# Designing a minibinder for COP9 signalosome complex subunit 2

The target is COP9 signalosome complex subunit 2 from Rhabditida, possibly a single domain of it.

Target sequence: MDLLQHFYETTLDALKDAKNERLWFKTNTKLGKLFFDLHEFGKLEKIVKQLKFSCKNEMGEEDQRKGTQLLEIYALEIQMYTEQKNNKALKSVYELATQAIHTKSAIPHPLILGTIRGNF

Starting binder: SLKELIRKLIRLAESSDDDEDDLEEVIELLRRIADDDDDDDDASRAIRAMARFMLDFIEDDDEPDSPDDLFEFFKIWVKIWLKLIRRLQ

A model of the two together, with the target as the first chain:
Amino acid sequence: MDLLQHFYETTLDALKDAKNERLWFKTNTKLGKLFFDLHEFGKLEKIVKQLKFSCKNEMGEEDQRKGTQLLEIYALEIQMYTEQKNNKALKSVYELATQAIHTKSAIPHPLILGTIRGNF
Amino acid sequence: SLKELIRKLIRLAESSDDDEDDLEEVIELLRRIADDDDDDDDASRAIRAMARFMLDFIEDDDEPDSPDDLFEFFKIWVKIWLKLIRRLQ
Repeated sequence: MDLLQHFYETTLDALKDAKNERLWFKTNTKLGKLFFDLHEFGKLEKIVKQLKFSCKNEMGEEDQRKGTQLLEIYALEIQMYTEQKNNKALKSVYELATQAIHTKSAIPHPLILGTIRGNF
Repeated sequence: SLKELIRKLIRLAESSDDDEDDLEEVIELLRRIADDDDDDDDASRAIRAMARFMLDFIEDDDEPDSPDDLFEFFKIWVKIWLKLIRRLQ
């Protein structure tokens, strides 16, 4: 197993045990961007799953307080599906991202908005 | 040496109270670790990559972290670095 991958997984476990959701989320998104650059889309999909799960409440429903985090995840997915040329999934994620922006349940970062708009 | 630089990081993590001067010293040590290319074994490459990732995390202009969060993150990573160094001995 790659030492670097072991390091990232150990870091994520330690952040989860420390209950630091903010650092855990930020570390996962940066790891996701690294896997995108390496074309490791299987690992990126796993990260997207974990990030989406963290945006759900105890009832399994999307947490409305996590709108900004959801937009970051959608931006990662848009980049991934664009590179994979998966236009069906890309269209679905774009509709979800647009709904999150229009409801103003999220405070979108300008770079995230640029990624979403630049791919459509 | 990488071991000596990492020991300095551990001492800073144990003594730090989120002082801005201590954070700058952490950043400088991370840069020295990331730029150290004396060795090319798997452990040295992993340590340099970890330092680079931490620098990218700290220098992220999109969402600056509070000093308290950065020191918590640093302390977690120092414990991991210590374990990795022991395993690679």

All structures and binding changes here are computed by a model, and none is measured.

## Helix 3 and the following loop

Trial 1. What happens with methionine in place of the binder's Phe57, in helix 3?

Result: Predicted affinity is about the same, so the starting design remains the reference. Phe57 rests against the target's Leu23, Lys26 and Lys30, while methionine keeps Leu23 and Lys26. A flexible nonpolar chain seems able to stand in for the ring.

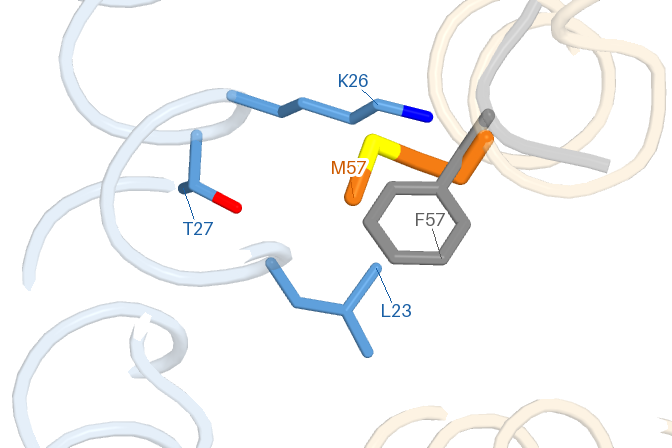
Methionine (orange) in place of Phe57 (gray) beside the target's Leu23, Lys26 and Thr27 (blue), with the old binder laid onto the new pose. Here and below, any dashes link polar atoms that lie close in one sampled model; the text goes by what most predictions agree on, which may be fewer bonds.

Trial 2. How does the binder fare with isoleucine in place of Met50, aspartate in place of Phe57, glutamate in place of Asp65 and isoleucine in place of Trp77?

Result: The set is predicted to destabilize the complex. The model cannot place this variant reliably. In the reference, Met50 and Trp77 (helix 4) both meet the target's Phe7, and Asp65 in the loop pairs with its Arg22 and Lys26. Trimming nonpolar contacts while putting a charge beside the target's Leu23 may be the cost.

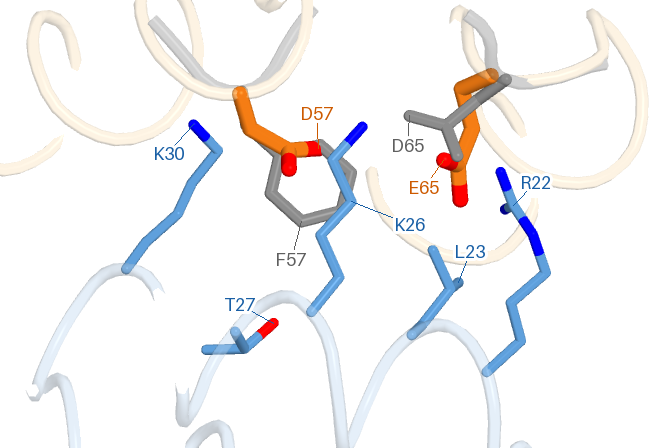
Asp57 and Glu65 near the target's Arg22, Leu23, Lys26 and Lys30, with the variant laid onto the earlier pose.

Trial 3. What about glutamate in place of Ala43, asparagine in place of Asp62 and alanine in place of Leu84?

Result: Predicted affinity hardly moves, and the reference stays. Position 43 only grazes the target's Leu3 either way. Asn62 gives up the loop's backbone hydrogen bond to the target's His109, and Ala84 in helix 4 only brushes its Phe7. Salt bridges from Asp56 to the target's Lys30 and from Asp60 to its Lys26 also go, so these contacts look dispensable.

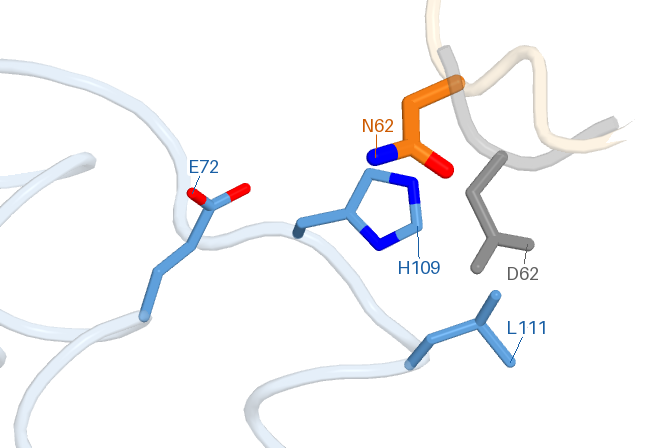
Asparagine in place of Asp62, near the target's Glu72, His109 and Leu111.

Trial 4. What follows from valine in place of Phe57, glycine in place of Glu63 and leucine in place of Trp77?

Result: The complex is predicted to be about as stable as the reference, which is retained. Val57 leaves the target's Leu23 but lies against its Lys26 and Lys30, adding a backbone hydrogen bond to Lys26. Gly63 loses its own such bond but removes a negative charge near the target's Glu72. Leu77 keeps the target's Phe7 and releases Thr11. Neither large ring appears essential.

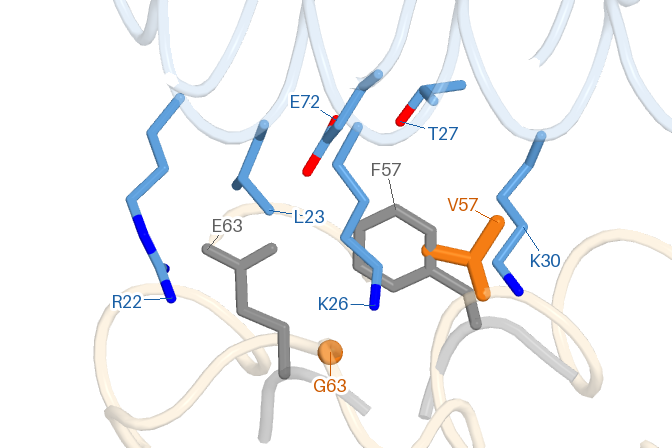
Val57 and Gly63 with the target's Arg22, Lys26, Lys30 and Glu72.

## The aromatic side chains of helices 3 and 4

Trial 5. What is the effect of alanine in place of Asp42, glutamate in place of Asp62, glycine in place of Phe73 and phenylalanine in place of Trp77?

Result: Predicted affinity is lower. No dependable binding arrangement emerges. In the reference, Phe73 in helix 4 covers the target's Leu15 and Leu23. Glycine would leave them bare and could loosen the helix, making it a plausible culprit, though it is not tested alone.

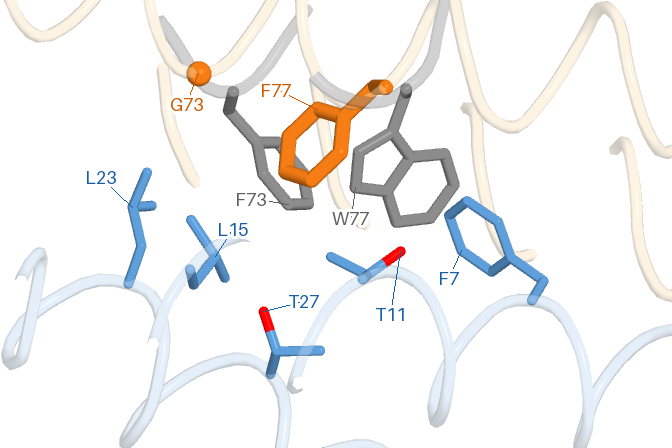
Gly73 and Phe77 with the target's Phe7, Thr11, Leu15 and Leu23.

Trial 6. How do histidine in place of Phe53, tyrosine in place of Asp56 and glutamate in place of Ile76 affect the complex?

Result: They are predicted to destabilize it. The variant's position is uncertain, but the old contacts offer clues. Phe53 in helix 3 sits against the target's Tyr8, Thr27 and Lys30, Asp56 pairs with that lysine, and Ile76 in helix 4 touches the target's Leu15. Polar groups at 53 and 76 probably suit these greasy contacts poorly.

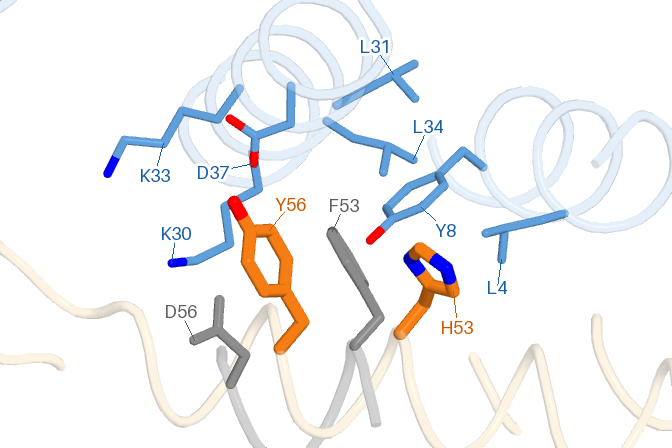
His53 and Tyr56 near the target's Tyr8, Lys30, Leu31 and Leu34.

Trial 7. What comes of threonine in place of Phe53, histidine in place of Phe57 and alanine in place of Leu88?

Result: The variant has lower predicted affinity. The model settles on no clear pose. Both helix 3 rings become smaller and more polar, and the binder's tail loses the leucine that meets the target's Leu3. The combined loss of nonpolar surface may be responsible.

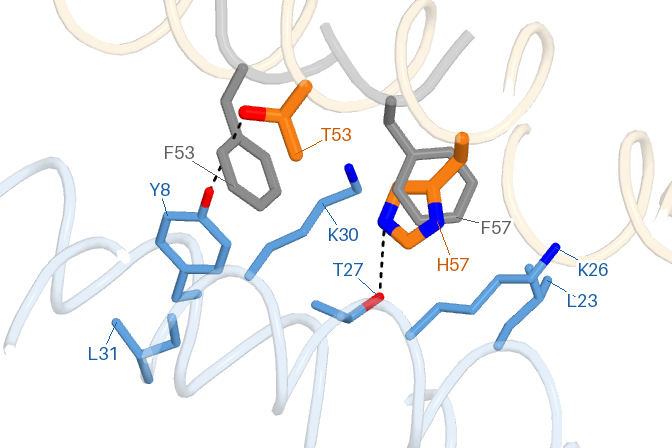
Thr53 and His57 with the target's Tyr8, Leu23, Thr27 and Lys30.

Trial 8. What happens with tyrosine in place of Phe53, asparagine in place of Asp56, isoleucine in place of Arg87 and arginine in place of Leu88?

Result: A less stable complex is predicted. Its geometry is unresolved. Tyrosine adds a hydroxyl to a closely packed ring, asparagine cannot form a salt bridge with the target's Lys30, and arginine brings charge to the spot facing its Leu3. Any of these could contribute.

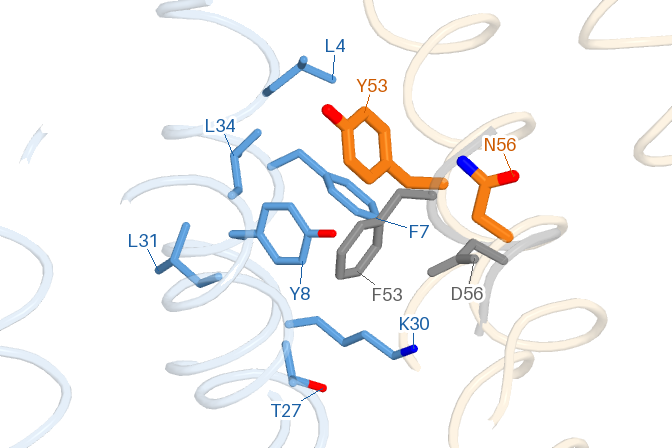
Tyr53 and Asn56 near the target's Tyr8, Thr27, Lys30 and Leu31.

Trial 9. What about methionine in place of Phe53, asparagine in place of Asp62, glycine in place of Glu63 and aspartate in place of Glu72?

Result: Predicted affinity falls. There is no trustworthy pose to inspect. Asn62 and Gly63 each appear earlier in neutral trials, so suspicion falls on the others. Methionine lacks the flat face of Phe53, and aspartate may be too short for the hydrogen bond from the binder's Glu72, in helix 4, to the target's Asn20.

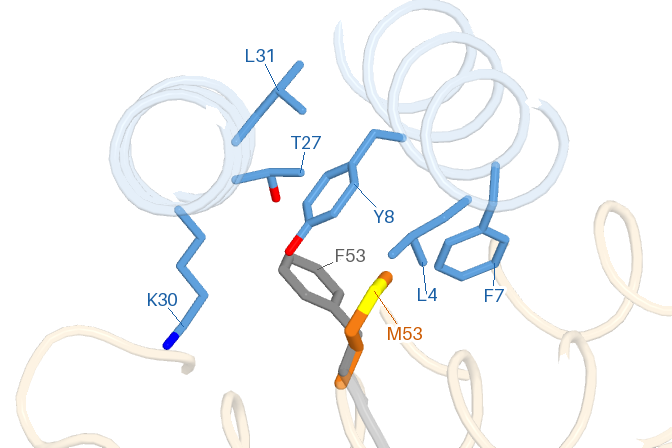
Methionine in place of Phe53, among the target's Tyr8, Thr27, Lys30 and Leu31.

## Helix 4 and its neighbours

Trial 10. What does leucine in place of Phe73 do?

Result: It is predicted to stabilize the complex greatly, and this variant becomes the reference. Leucine contacts the target's Leu15 and Leu23 just as phenylalanine does. Elsewhere, Met50 gains the target's Leu3 and Leu4 and Met54 gains its Phe7, while Phe57, Asp60 and Trp81 each lose a contact. A smaller side chain that remains nonpolar may let the helices seat better.

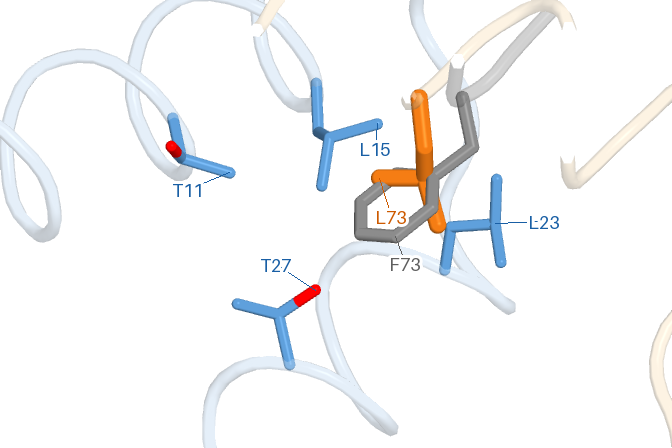
Leucine in place of Phe73, with the target's Thr11, Leu15 and Leu23.

Trial 11. How does the binder fare with aspartate in place of Glu72, phenylalanine in place of Trp77 and glutamate in place of Leu84?

Result: Predicted affinity is much lower. The model cannot say where this variant sits. Phenylalanine cannot reproduce the hydrogen bond that Trp77 now makes to the target's Thr11, and Asp72 shortens the reach to its Asn20. Glu84 puts charge where leucine meets the target's Leu3, probably a harsher change than the earlier alanine.

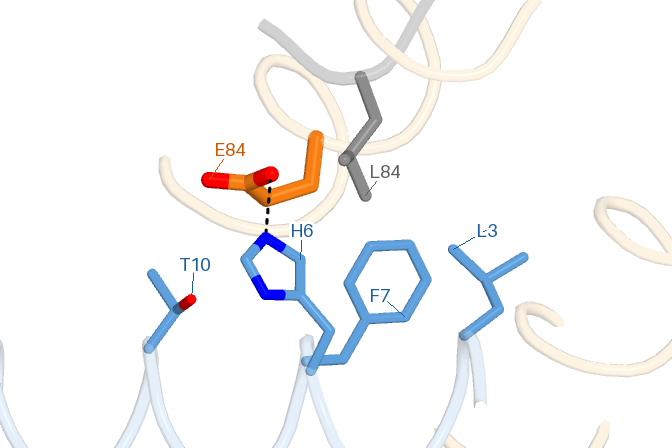
Glutamate in place of Leu84, near the target's Leu3, His6 and Phe7.

Trial 12. What follows from leucine in place of Phe53, serine in place of Asp56, lysine in place of Glu63 and isoleucine in place of Leu84?

Result: Together they are predicted to destabilize the complex. Leu53 keeps the target's Phe7, Tyr8 and Lys30 but misses Thr27 and Leu31, suggesting that it underfills the site. Ser56 reduces the salt bridge with Lys30 to a hydrogen bond, and Ile84 loses the target's Leu3. Lys63 removes the like-charge pairing with the target's Glu72, but the set still loses.

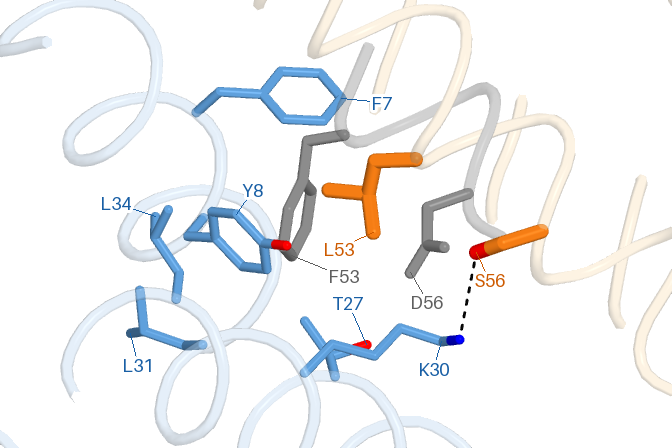
Leu53 and Ser56 with the target's Tyr8, Thr27, Lys30 and Leu31.

Trial 13. What is the effect of glutamate in place of Asp42, phenylalanine in place of Trp81 and arginine in place of Lys83?

Result: Predicted affinity is higher, and all three changes pass into the new reference. Trp81 in helix 4 only skims the target's Phe7, and none of the new side chains touches the target consistently. The contacts do not explain this gain.

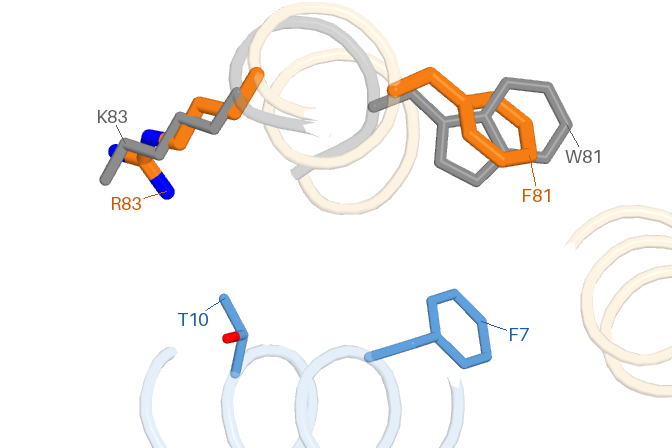
Phe81 and Arg83 with the target's Phe7 and Thr10.

## Around the target's Lys26, Lys30 and Phe7

Trial 14. What comes of lysine in place of Phe53, glutamate in place of Asp56, tyrosine in place of Asp62 and alanine in place of Glu63?

Result: The complex is predicted to be strongly destabilized. No reliable pose is found. Lys53 would put a positive charge among the target's Phe7, Tyr8 and Leu31 and close to its Lys30. That is a likely problem, although the accompanying changes may add to it.

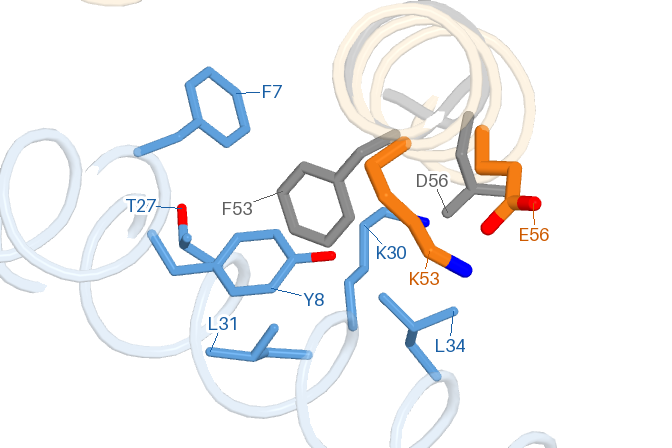
Lys53 and Glu56 near the target's Phe7, Tyr8, Lys30 and Leu31, with the variant laid onto the earlier pose.

Trial 15. What happens with leucine in place of Phe57, lysine in place of Glu72 and arginine in place of Ile80?

Result: Predicted affinity drops sharply. Leu57 preserves the contacts with the target's Lys26, Thr27 and Lys30, which points toward the helix 4 changes. Lys72 loses the hydrogen bond to the target's Asn20, and Arg80 keeps its Thr10 but leaves Phe7. Met50 and Phe53 also lose packing, and a new salt bridge from Glu63 to the target's Arg22 does not compensate.

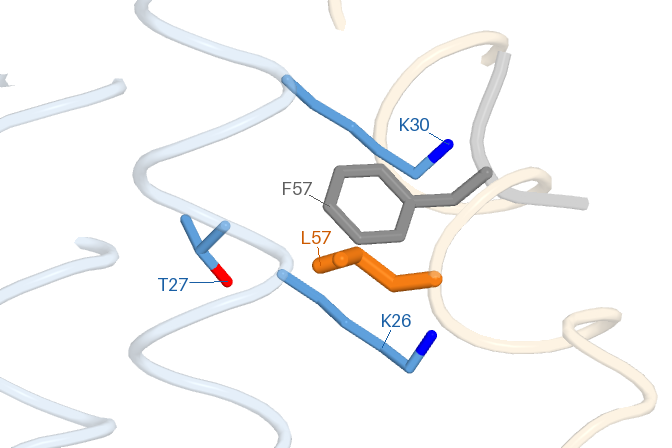
Leucine in place of Phe57, beside the target's Lys26, Thr27 and Lys30.

Trial 16. What about valine in place of the binder's Leu23, glycine in place of Met50 and isoleucine in place of Phe57?

Result: A far less stable complex is predicted. Position 23, in helix 2, makes no lasting target contact. Gly50 gives up packing on the target's Leu3, Leu4 and Phe7. Ile57 trades its packing for a backbone hydrogen bond to the target's Lys26, and Phe53 slips off Thr27 and Lys30. Helix 3 seems to sit less snugly, though the responsible change is unclear.

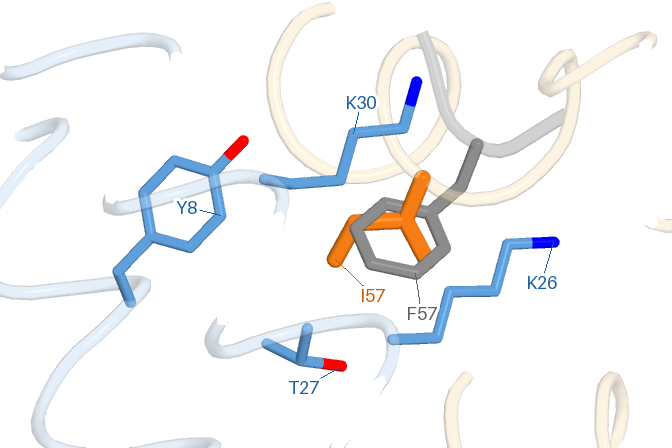
Isoleucine in place of Phe57, near the target's Lys26, Thr27 and Lys30.

Trial 17. How do phenylalanine in place of Asp62, glutamate in place of Pro64, asparagine in place of Trp77 and valine in place of Leu84 affect binding?

Result: They lower predicted affinity markedly. Asn77 keeps the hydrogen bond to the target's Thr11 but loses the packing on Thr11 and Phe7. Phe62 leaves the target's Leu111, Val84 keeps its Leu3, and Glu64 in the loop gains a salt bridge with its Arg22. The binder shifts, and Asp56 and Asp60 both part from the target's Lys30. The new charge pair apparently cannot offset these losses.

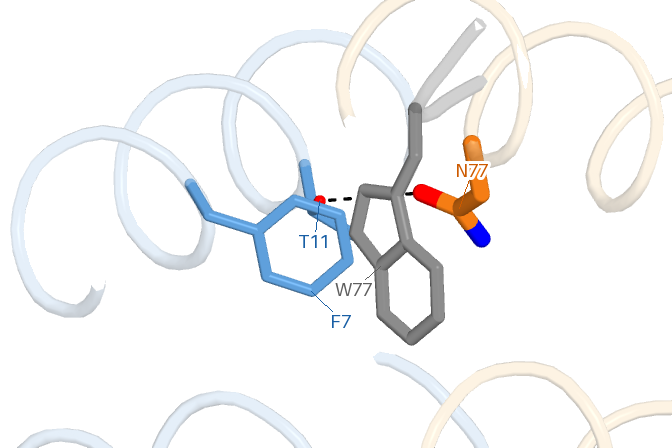
Asparagine in place of Trp77, with the target's Phe7 and Thr11.

Trial 18. What follows from glycine in place of Met50, valine in place of Phe57, leucine in place of Asp65 and threonine in place of Trp77?

Result: The set is predicted to stabilize the complex greatly, and it becomes the reference. Leu65 exchanges salt bridges with the target's Arg22 and Lys26 for packing on its Leu23 and Lys26. Val57 holds the target's Thr27 and Lys30 and makes a backbone hydrogen bond to Lys26. Thr77 still meets the target's Phe7, though not Thr11. Gly50 makes little contact, but Glu42 and Ala46 gain the target's Leu3 and Leu4, respectively.

Smaller side chains may permit a closer fit while Leu65 extends the nonpolar surface. No single change earns the credit, and Gly50 also occurs in the sharp loss of trial 16.

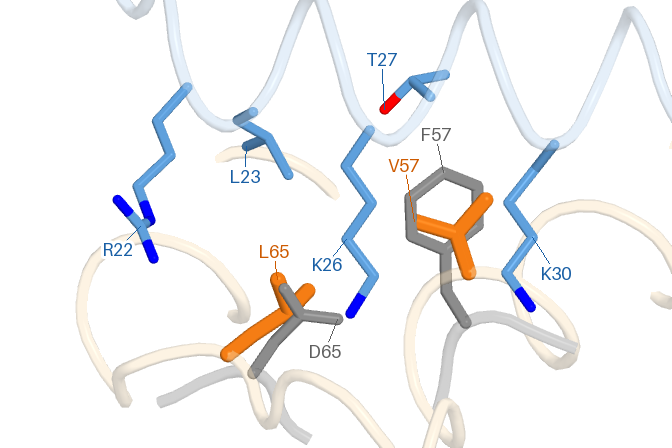
Val57 and Leu65 with the target's Arg22, Leu23, Lys26, Thr27 and Lys30.

## The interface as a whole

The design from trial 18 is the best overall, with far higher predicted affinity than the start and a confidently modelled interface. It carries Glu42, Gly50, Val57, Leu65, Leu73, Thr77, Phe81 and Arg83.

Final binder: SLKELIRKLIRLAESSDDDEDDLEEVIELLRRIADDDDDDDEASRAIRAGARFMLDVIEDDDEPLSPDDLFELFKITVKIFLRLIRRLQ

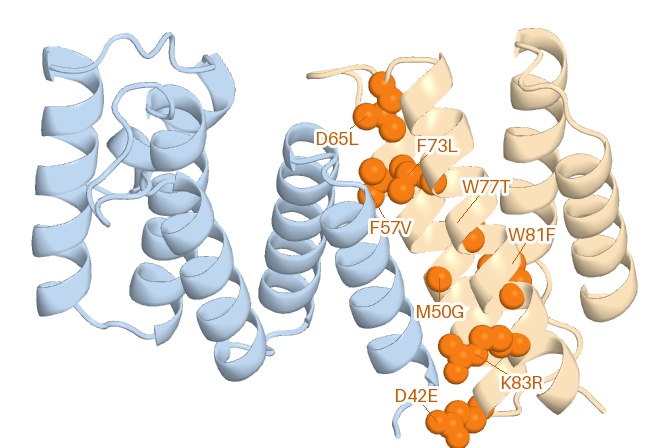
The final complex, with the target pale blue, the binder pale orange and side chains that differ from the start as orange spheres.

The predictions favor a largely nonpolar face on helices 3 and 4. The clearest preference is leucine over phenylalanine at 73, against the target's Leu15 and Leu23. Phe53 is worth keeping against the target's Tyr8, Thr27, Lys30 and Leu31: every variant replacing it has lower predicted affinity, though always alongside other changes. Ile76, Ile80 and Leu84 continue the face along the target's first helix, from Leu15 past Phe7 to Leu3.

Positions 57 and 77 need no large ring. Valine and threonine serve there in the best design, together with Gly50 and Leu65, but the fit appears to depend on the combination. Around the edge, the predictions favor keeping the binder's Glu72 for the target's Asn20. Asp56 and Asp60 complement the target's Lys26 and Lys30, although individual salt bridges appear expendable.

The predictions argue against charges at 53, 57, 76, 80 or 84, against glycine at 73, and against giving up packing on the target's Phe7 for an extra salt bridge.